# Reshaping a nanobody against TcaA

A tyrosine catches the eye on this target, sitting in a helix near another tyrosine, on a surface crowded with acidic side chains. It belongs to TcaA, a teicoplanin resistance associated membrane protein from Bacillales.

Our target sequence: MPVKLKFNKDQIEKHQKNAEIKEDVQTFMEDYTDALNEAYEEEEFSYVSSYFKSDSKAADHIEDRVESGDDVEYSDPKVTKYSKNGDTVTIETEKKDKSGNTIRSQYVLDYDDLLSDFEIKSYTDI

Our starting nanobody: QVQLQESGGGLVQPGGSLRLSCAASGTTIRFNRMGWYRQAPGKERELVASIGFRGRTKYAESVEGRFTISRDNVKNTLYLQMNSLKPEDTAMYYCRDRGDKSWGQGTQVTVSS

The two are predicted to dock like this:
Amino acid sequence: MPVKLKFNKDQIEKHQKNAEIKEDVQTFMEDYTDALNEAYEEEEFSYVSSYFKSDSKAADHIEDRVESGDDVEYSDPKVTKYSKNGDTVTIETEKKDKSGNTIRSQYVLDYDDLLSDFEIKSYTDI
Amino acid sequence: QVQLQESGGGLVQPGGSLRLSCAASGTTIRFNRMGWYRQAPGKERELVASIGFRGRTKYAESVEGRFTISRDNVKNTLYLQMNSLKPEDTAMYYCRDRGDKSWGQGTQVTVSS
Repeated sequence: MPVKLKFNKDQIEKHQKNAEIKEDVQTFMEDYTDALNEAYEEEEFSYVSSYFKSDSKAADHIEDRVESGDDVEYSDPKVTKYSKNGDTVTIETEKKDKSGNTIRSQYVLDYDDLLSDFEIKSYTDI
Repeated sequence: QVQLQESGGGLVQPGGSLRLSCAASGTTIRFNRMGWYRQAPGKERELVASIGFRGRTKYAESVEGRFTISRDNVKNTLYLQMNSLKPEDTAMYYCRDRGDKSWGQGTQVTVSS
């Protein structure tokens, strides 16, 4: 049986995994933004509901906005800061509104490492 | 209640192809985040492929270029096309609705000569 260089291999794997998670959350936010735009267009929260942790403040807030009928469309979401502490991923994002204004937000996400999946718990504009 | 029914697994030789299906009921998968996962004996369950809103896809590095996830929103069915199969692709394959967190029962894929 070959002996692994456990310490060095473990460090490489953690670095690669963290980089993968960071890329994954960018993809998640792009997918979320597309779903959010559809929800606003159709005035129907169910288009985006699966992106939120059940009973989260973020879900309630977005549901209220979507069903109020606001004319909202976002583009070009970008993750500009990323950190992870245990199963919590915290990001800052930039996106453009319909007028071309930059909207900055912080999101707190639950990350399920075994399933490679995210849910939005909260967000705030900053 | 969400129900997911996988099918299409089986025994295939290396280099062969299989197409897995996952028929969904109790949910409309059109806008749901869906995924295929696999678990080989003695290994952790891992994401193989995912598909999100408007068809945005992601693949595990080990299957990229060989596997294709897709869905038919009219039939409410998720697919995994698996080409150029290798022995290391042998596993139980599971369909998952990632939003509702529902799982199917799995379908076995065995790649052996």

Numbering runs sequentially along each chain, without an antibody scheme. Every structure here is predicted, and every verdict on binding is computed from those structures rather than measured.

That tyrosine is the target's Tyr51, and the binder's Arg33 lies against it. CDR2 faces the target's acidic helix, from Asp24 to Glu38, while CDR3 and the framework meet its stretch from Leu115 to Glu119. We compare each mutant with the running best.

## R98K

R98K, in CDR3, makes the modelled interaction stronger. Arginine pairs with the target's Asp117 and hydrogen-bonds to the Ser116 backbone, whereas lysine here only rests against Asp117. Those contacts don't explain the gain, but Lys98 joins the running best.

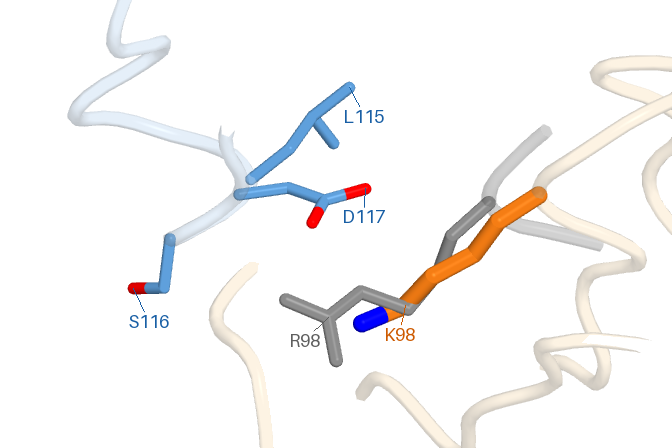
R98K near the target's Leu115, Ser116 and Asp117, with the old side chain gray, the new one orange and target residues blue. Each close-up shows one of several predicted models, with close polar atoms joined by dashes; the text follows the consensus of the predictions, so the two can differ.

## G52A

The calculation disfavors G52A, in CDR2. Like glycine, alanine just grazes the target's Asp31. However, the binder's Phe53 and Arg56 both lose their hold on the target's Asp34, suggesting that even a methyl group displaces the loop.

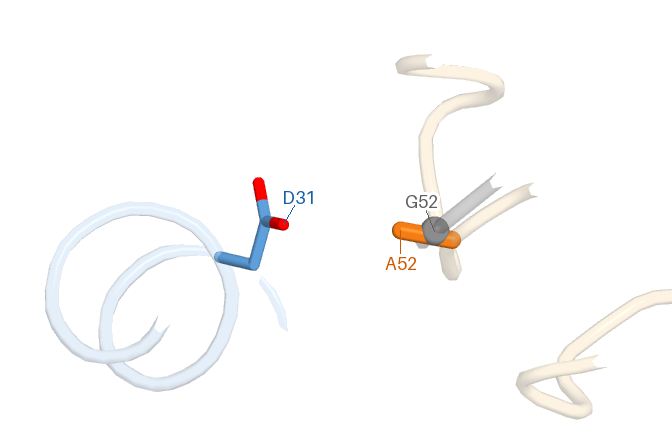
G52A beside the target's Asp31.

## F53V/R96Y

With F53V/R96Y, the modelled interaction gets stronger. In CDR2, phenylalanine lies along the target's acidic helix and touches Tyr47; valine instead nestles against Tyr47 and Tyr51, its backbone hydrogen-bonding to Tyr51. In CDR3, tyrosine packs against the target's Leu115, which arginine scarcely reached. We carry both forward, though this mutant cannot divide the credit.

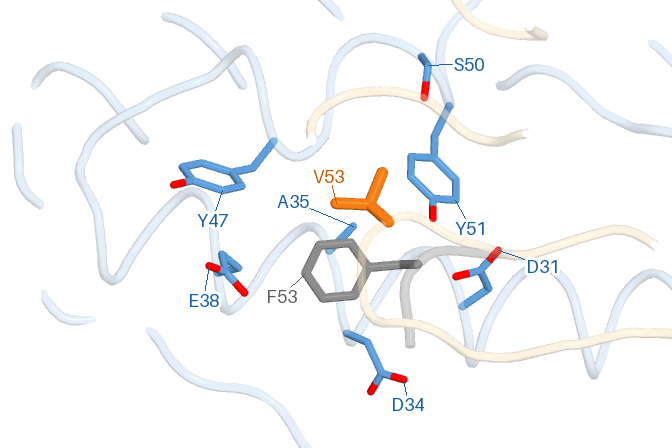
F53V among the target's Asp31, Asp34, Ala35, Glu38, Tyr47 and Tyr51.

## G52S

G52S weakens the modelled interaction. Serine presses on the target's Asp31, and the binder's Val53 loses its backbone hydrogen bond to Tyr51. The added side chain probably nudges its neighbor out of position.

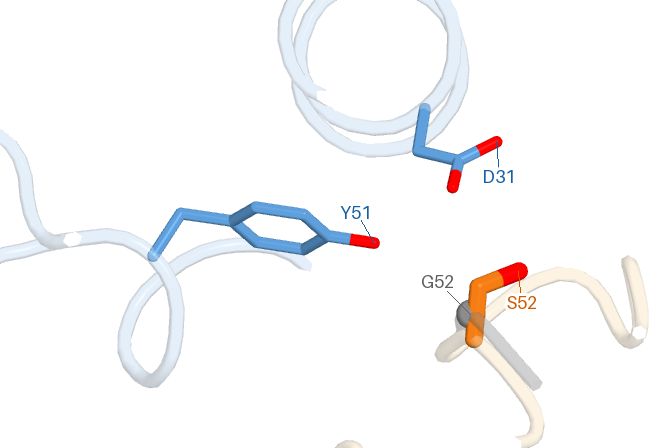
G52S with the target's Asp31 and Tyr51.

## R54I

R54I, also in CDR2, is favored by the calculation. Arginine's salt bridge to the target's Glu38 goes, while isoleucine keeps the packing on Asp34 and Glu38 and adds Ala35. Even an acidic helix has nonpolar carbons to cover, and covering them seems worth more than this charge pair. Ile54 enters the running best.

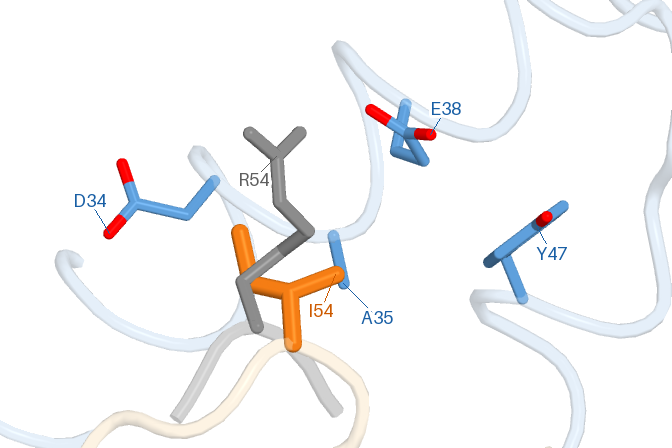
R54I by the target's Asp34, Ala35 and Glu38.

## V53F

Restoring phenylalanine with V53F leaves the modelled interaction much weaker. The ring returns to the target's acidic helix and gives up Tyr51, while the binder's CDR1 loses contacts with Ser46, Tyr47 and Ser50. With Tyr96 held constant, we can now credit valine itself, at least in this background.

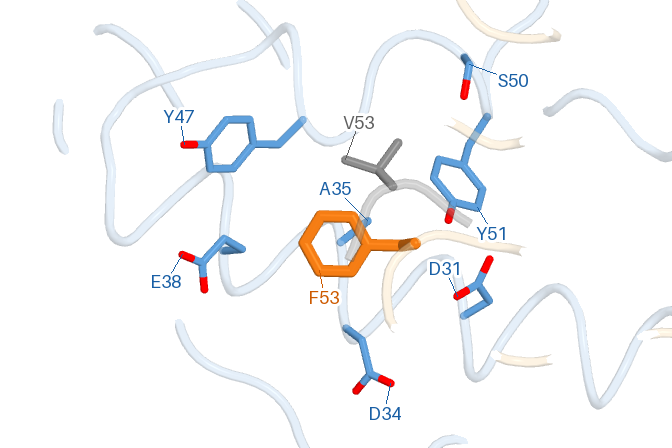
V53F amid the target's Asp31, Asp34, Ala35, Glu38, Tyr47 and Tyr51.

## I54E

The modelled interaction gets weaker with I54E. Glutamate still touches the target's Asp34 and Glu38, but leaves Ala35 and brings a negative charge close to Glu38. Repulsion and poorer packing probably both contribute.

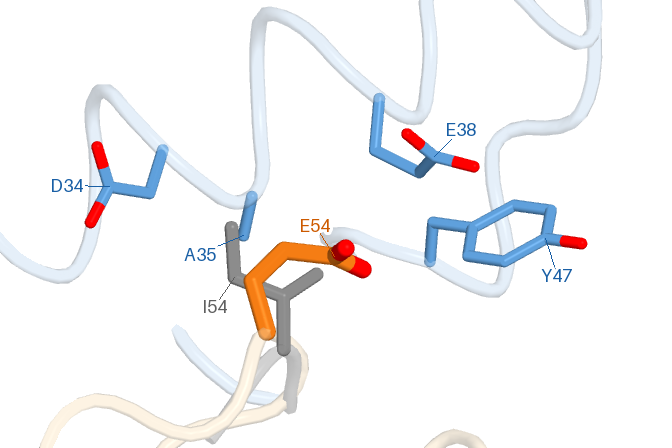
I54E facing the target's Asp34, Ala35 and Glu38.

## R56K

R56K, in CDR2, leaves the modelled interaction about the same. Arginine forms salt bridges with the target's Glu30 and Asp34; lysine keeps the Glu30 bridge and the packing on Asp31. The link to Asp34 looks dispensable, though the running best retains arginine.

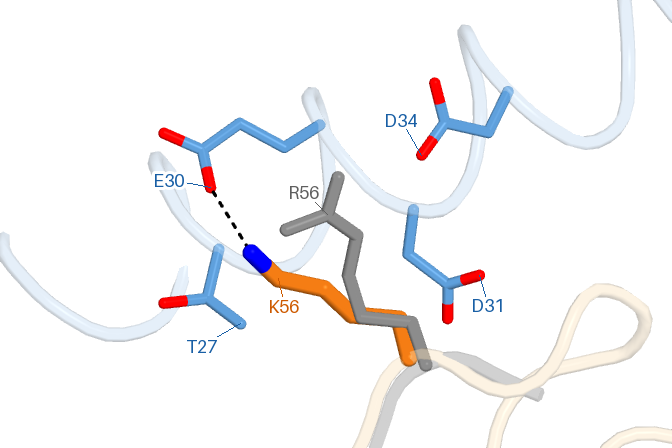
R56K near the target's Glu30, Asp31 and Asp34.

## R33N

R33N, in CDR1, is strongly disfavored by the calculation. Look at arginine's reach across the target: it packs on Ser50 and Tyr51, hydrogen-bonds to the backbones of Ser50 and Phe118, and pairs with Asp117. Asparagine holds on to Tyr51 alone. It is presumably too short to span helix and strand, and it has no charge to offer Asp117.

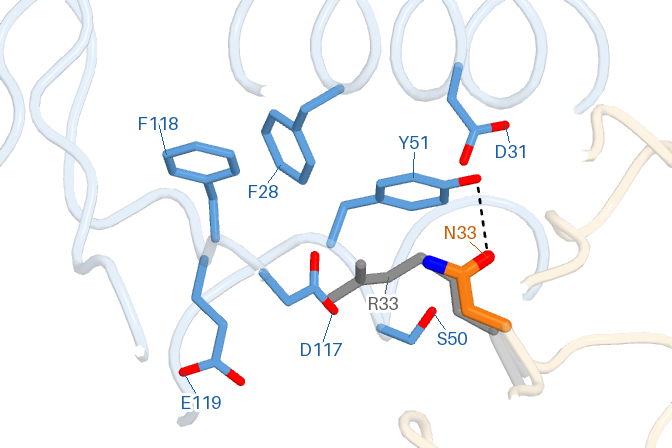
R33N with the target's Ser50, Tyr51, Asp117 and Phe118.

## N32Y

Next door, N32Y gives a weaker modelled interaction. Asparagine only brushes the target's Ser50, and tyrosine merely skims Ser46, Ser49 and Ser50. Meanwhile the binder's Arg33 gains a salt bridge to Asp31 but loses its hydrogen bonds to Ser50 and Phe118, so the cost may be indirect.

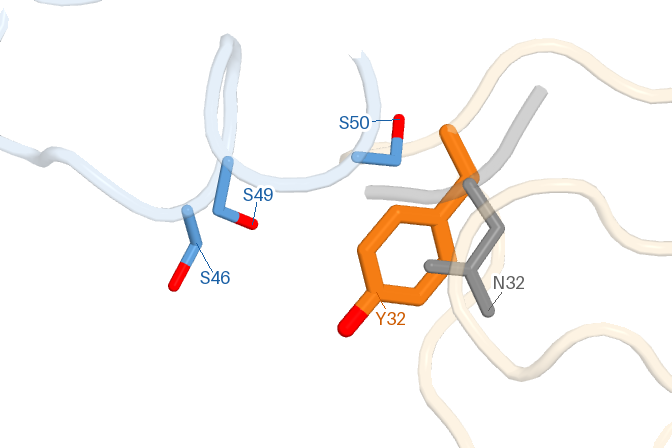
N32Y near the target's Ser46, Ser49 and Ser50.

## N32L/R56L

The calculation disfavors N32L/R56L. Leu32 makes no lasting contact, and the backbone of the binder's Arg33 lets go of the target's Ser50. Leu56 still lies against the target's Glu30 and Asp31 but cannot form salt bridges. Either mutation, or both, could be responsible.

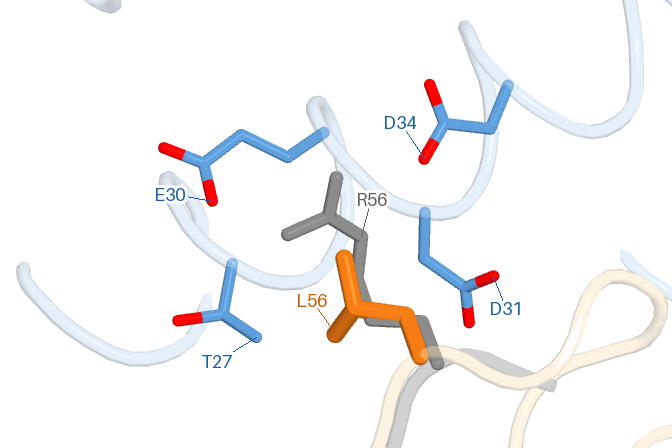
R56L beside the target's Glu30, Asp31 and Asp34.

## G52L

G52L sharply weakens the modelled interaction. Leucine leans on the target's Asp31, where glycine hardly touched, and the binder's Val53 loses both packing and hydrogen bonding with Tyr51. Arg33's backbone bond to the target's Ser50 also goes. There appears to be no room for this bulk.

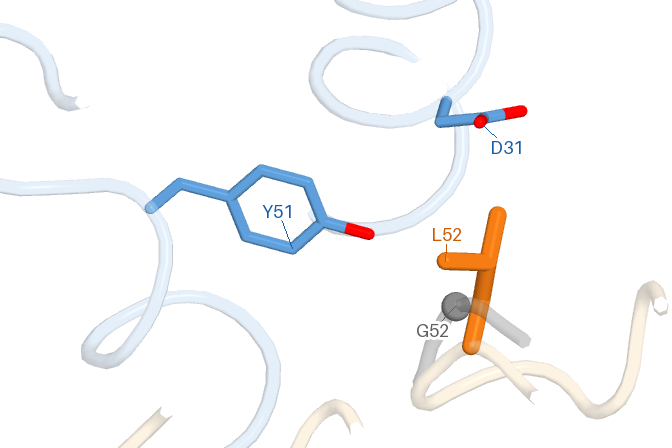
G52L with the target's Asp31 and Tyr51.

## V53A

With V53A, the modelled interaction becomes far weaker. Alanine loses the target's Tyr51 and barely reaches Tyr47, and the binder's Arg33 loses its hydrogen bonds to Ser50 and its packing on Tyr51. Taken with phenylalanine, this suggests a space that valine fits, with a penalty for going either larger or smaller.

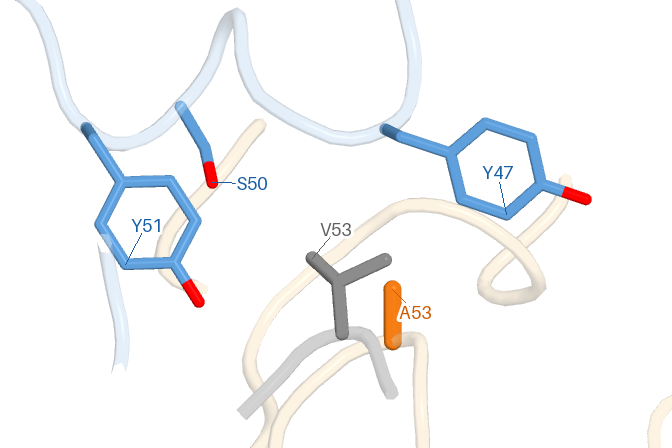
V53A by the target's Tyr47, Ser50 and Tyr51.

## R30H

R30H, in CDR1, makes no appreciable difference to the calculation. Arginine hydrogen-bonds to the target's Tyr47, whereas histidine only grazes it. That bond apparently contributes little, and the running best is unchanged.

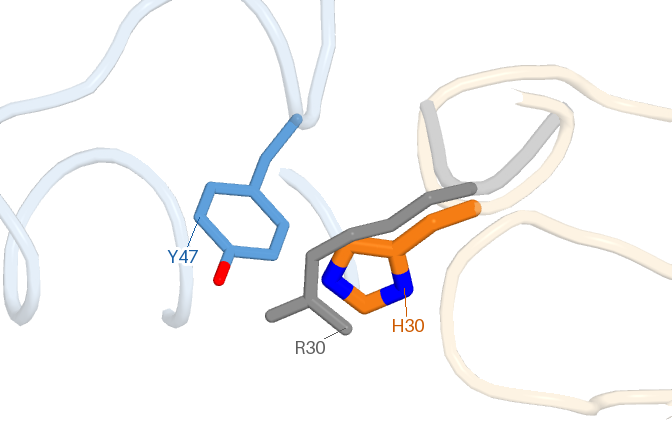
R30H next to the target's Tyr47.

## G52S with Ile54 present

G52S, now in a binder carrying Ile54, is heavily disfavored by the calculation. Serine again meets the target's Asp31, and the binder's Val53 again loses its hydrogen bond to Tyr51. This time Ile54 also comes away from the target's Glu38, which may explain the larger penalty.

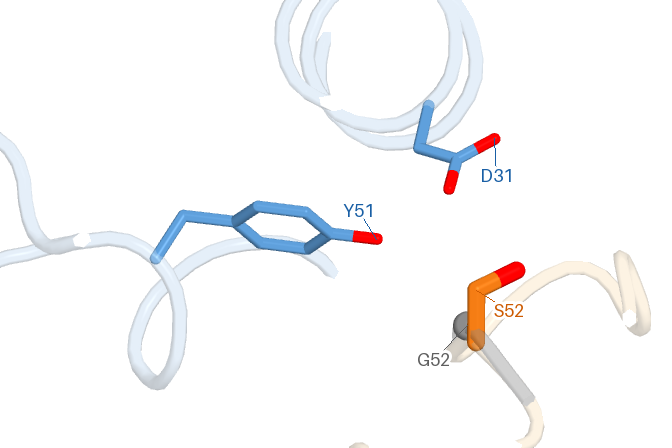
G52S alongside the target's Asp31 and Tyr51.

## F31L/N32G

F31L/N32G, in CDR1, weakens the modelled interaction. Phenylalanine rests on the target's Ser46 and Tyr47, but neither Leu31 nor Gly32 keeps a steady contact. The binder's Arg33 also loses its backbone bond to Ser50. Lost aromatic packing and a looser loop are both plausible causes, and we cannot separate them.

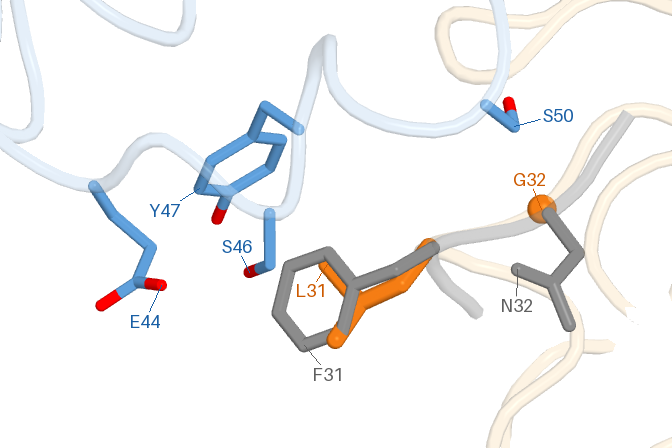
F31L/N32G near the target's Ser46, Tyr47 and Ser50.

## What this target wants

Our best design carries F53V/R54I/R96Y/R98K. Its modelled interaction is far stronger than at the start, and its interface is predicted with confidence.

Its sequence: QVQLQESGGGLVQPGGSLRLSCAASGTTIRFNRMGWYRQAPGKERELVASIGVIGRTKYAESVEGRFTISRDNVKNTLYLQMNSLKPEDTAMYYCYDKGDKSWGQGTQVTVSS

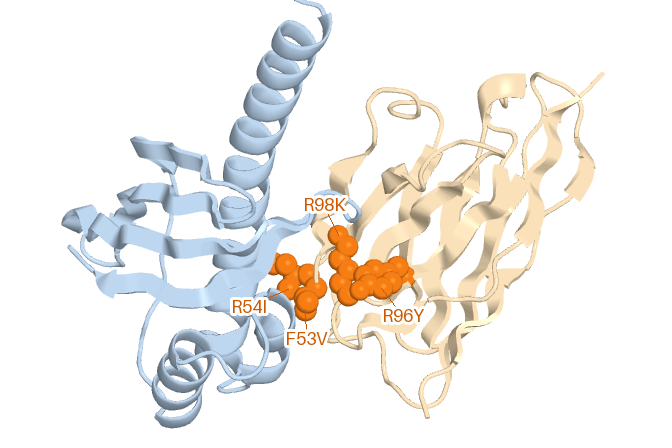
The whole final complex, with the target pale blue, the binder pale orange and side chains that differ from the start as orange spheres.

Above all, the predictions favor a close fit around the target's Tyr51. On the binder, that means a long, positive Arg33 reaching across to Asp117, a compact, branched Val53 against the tyrosines, and Gly52 leaving room beside it.

Along the acidic helix, they favor nonpolar isoleucine at binder position 54 and accept either arginine or lysine at 56. Lysine is preferred to arginine at 98, and its salt bridge to the target's Asp117 is present in the final model. The binder's Tyr37, Tyr96 and Trp103 cover the target's Leu115, while its Lys58 and Lys101 pair with Asp24 and Glu119, although none of these is tested alone.

The predictions argue against adding a side chain at 52, resizing Val53, placing a negative charge at 54 or shortening Arg33. They also favor leaving Phe31 and Asn32 alone, since every mutant altering Asn32 disturbs Arg33. So when you change a residue on this binder, watch what happens to its neighbors.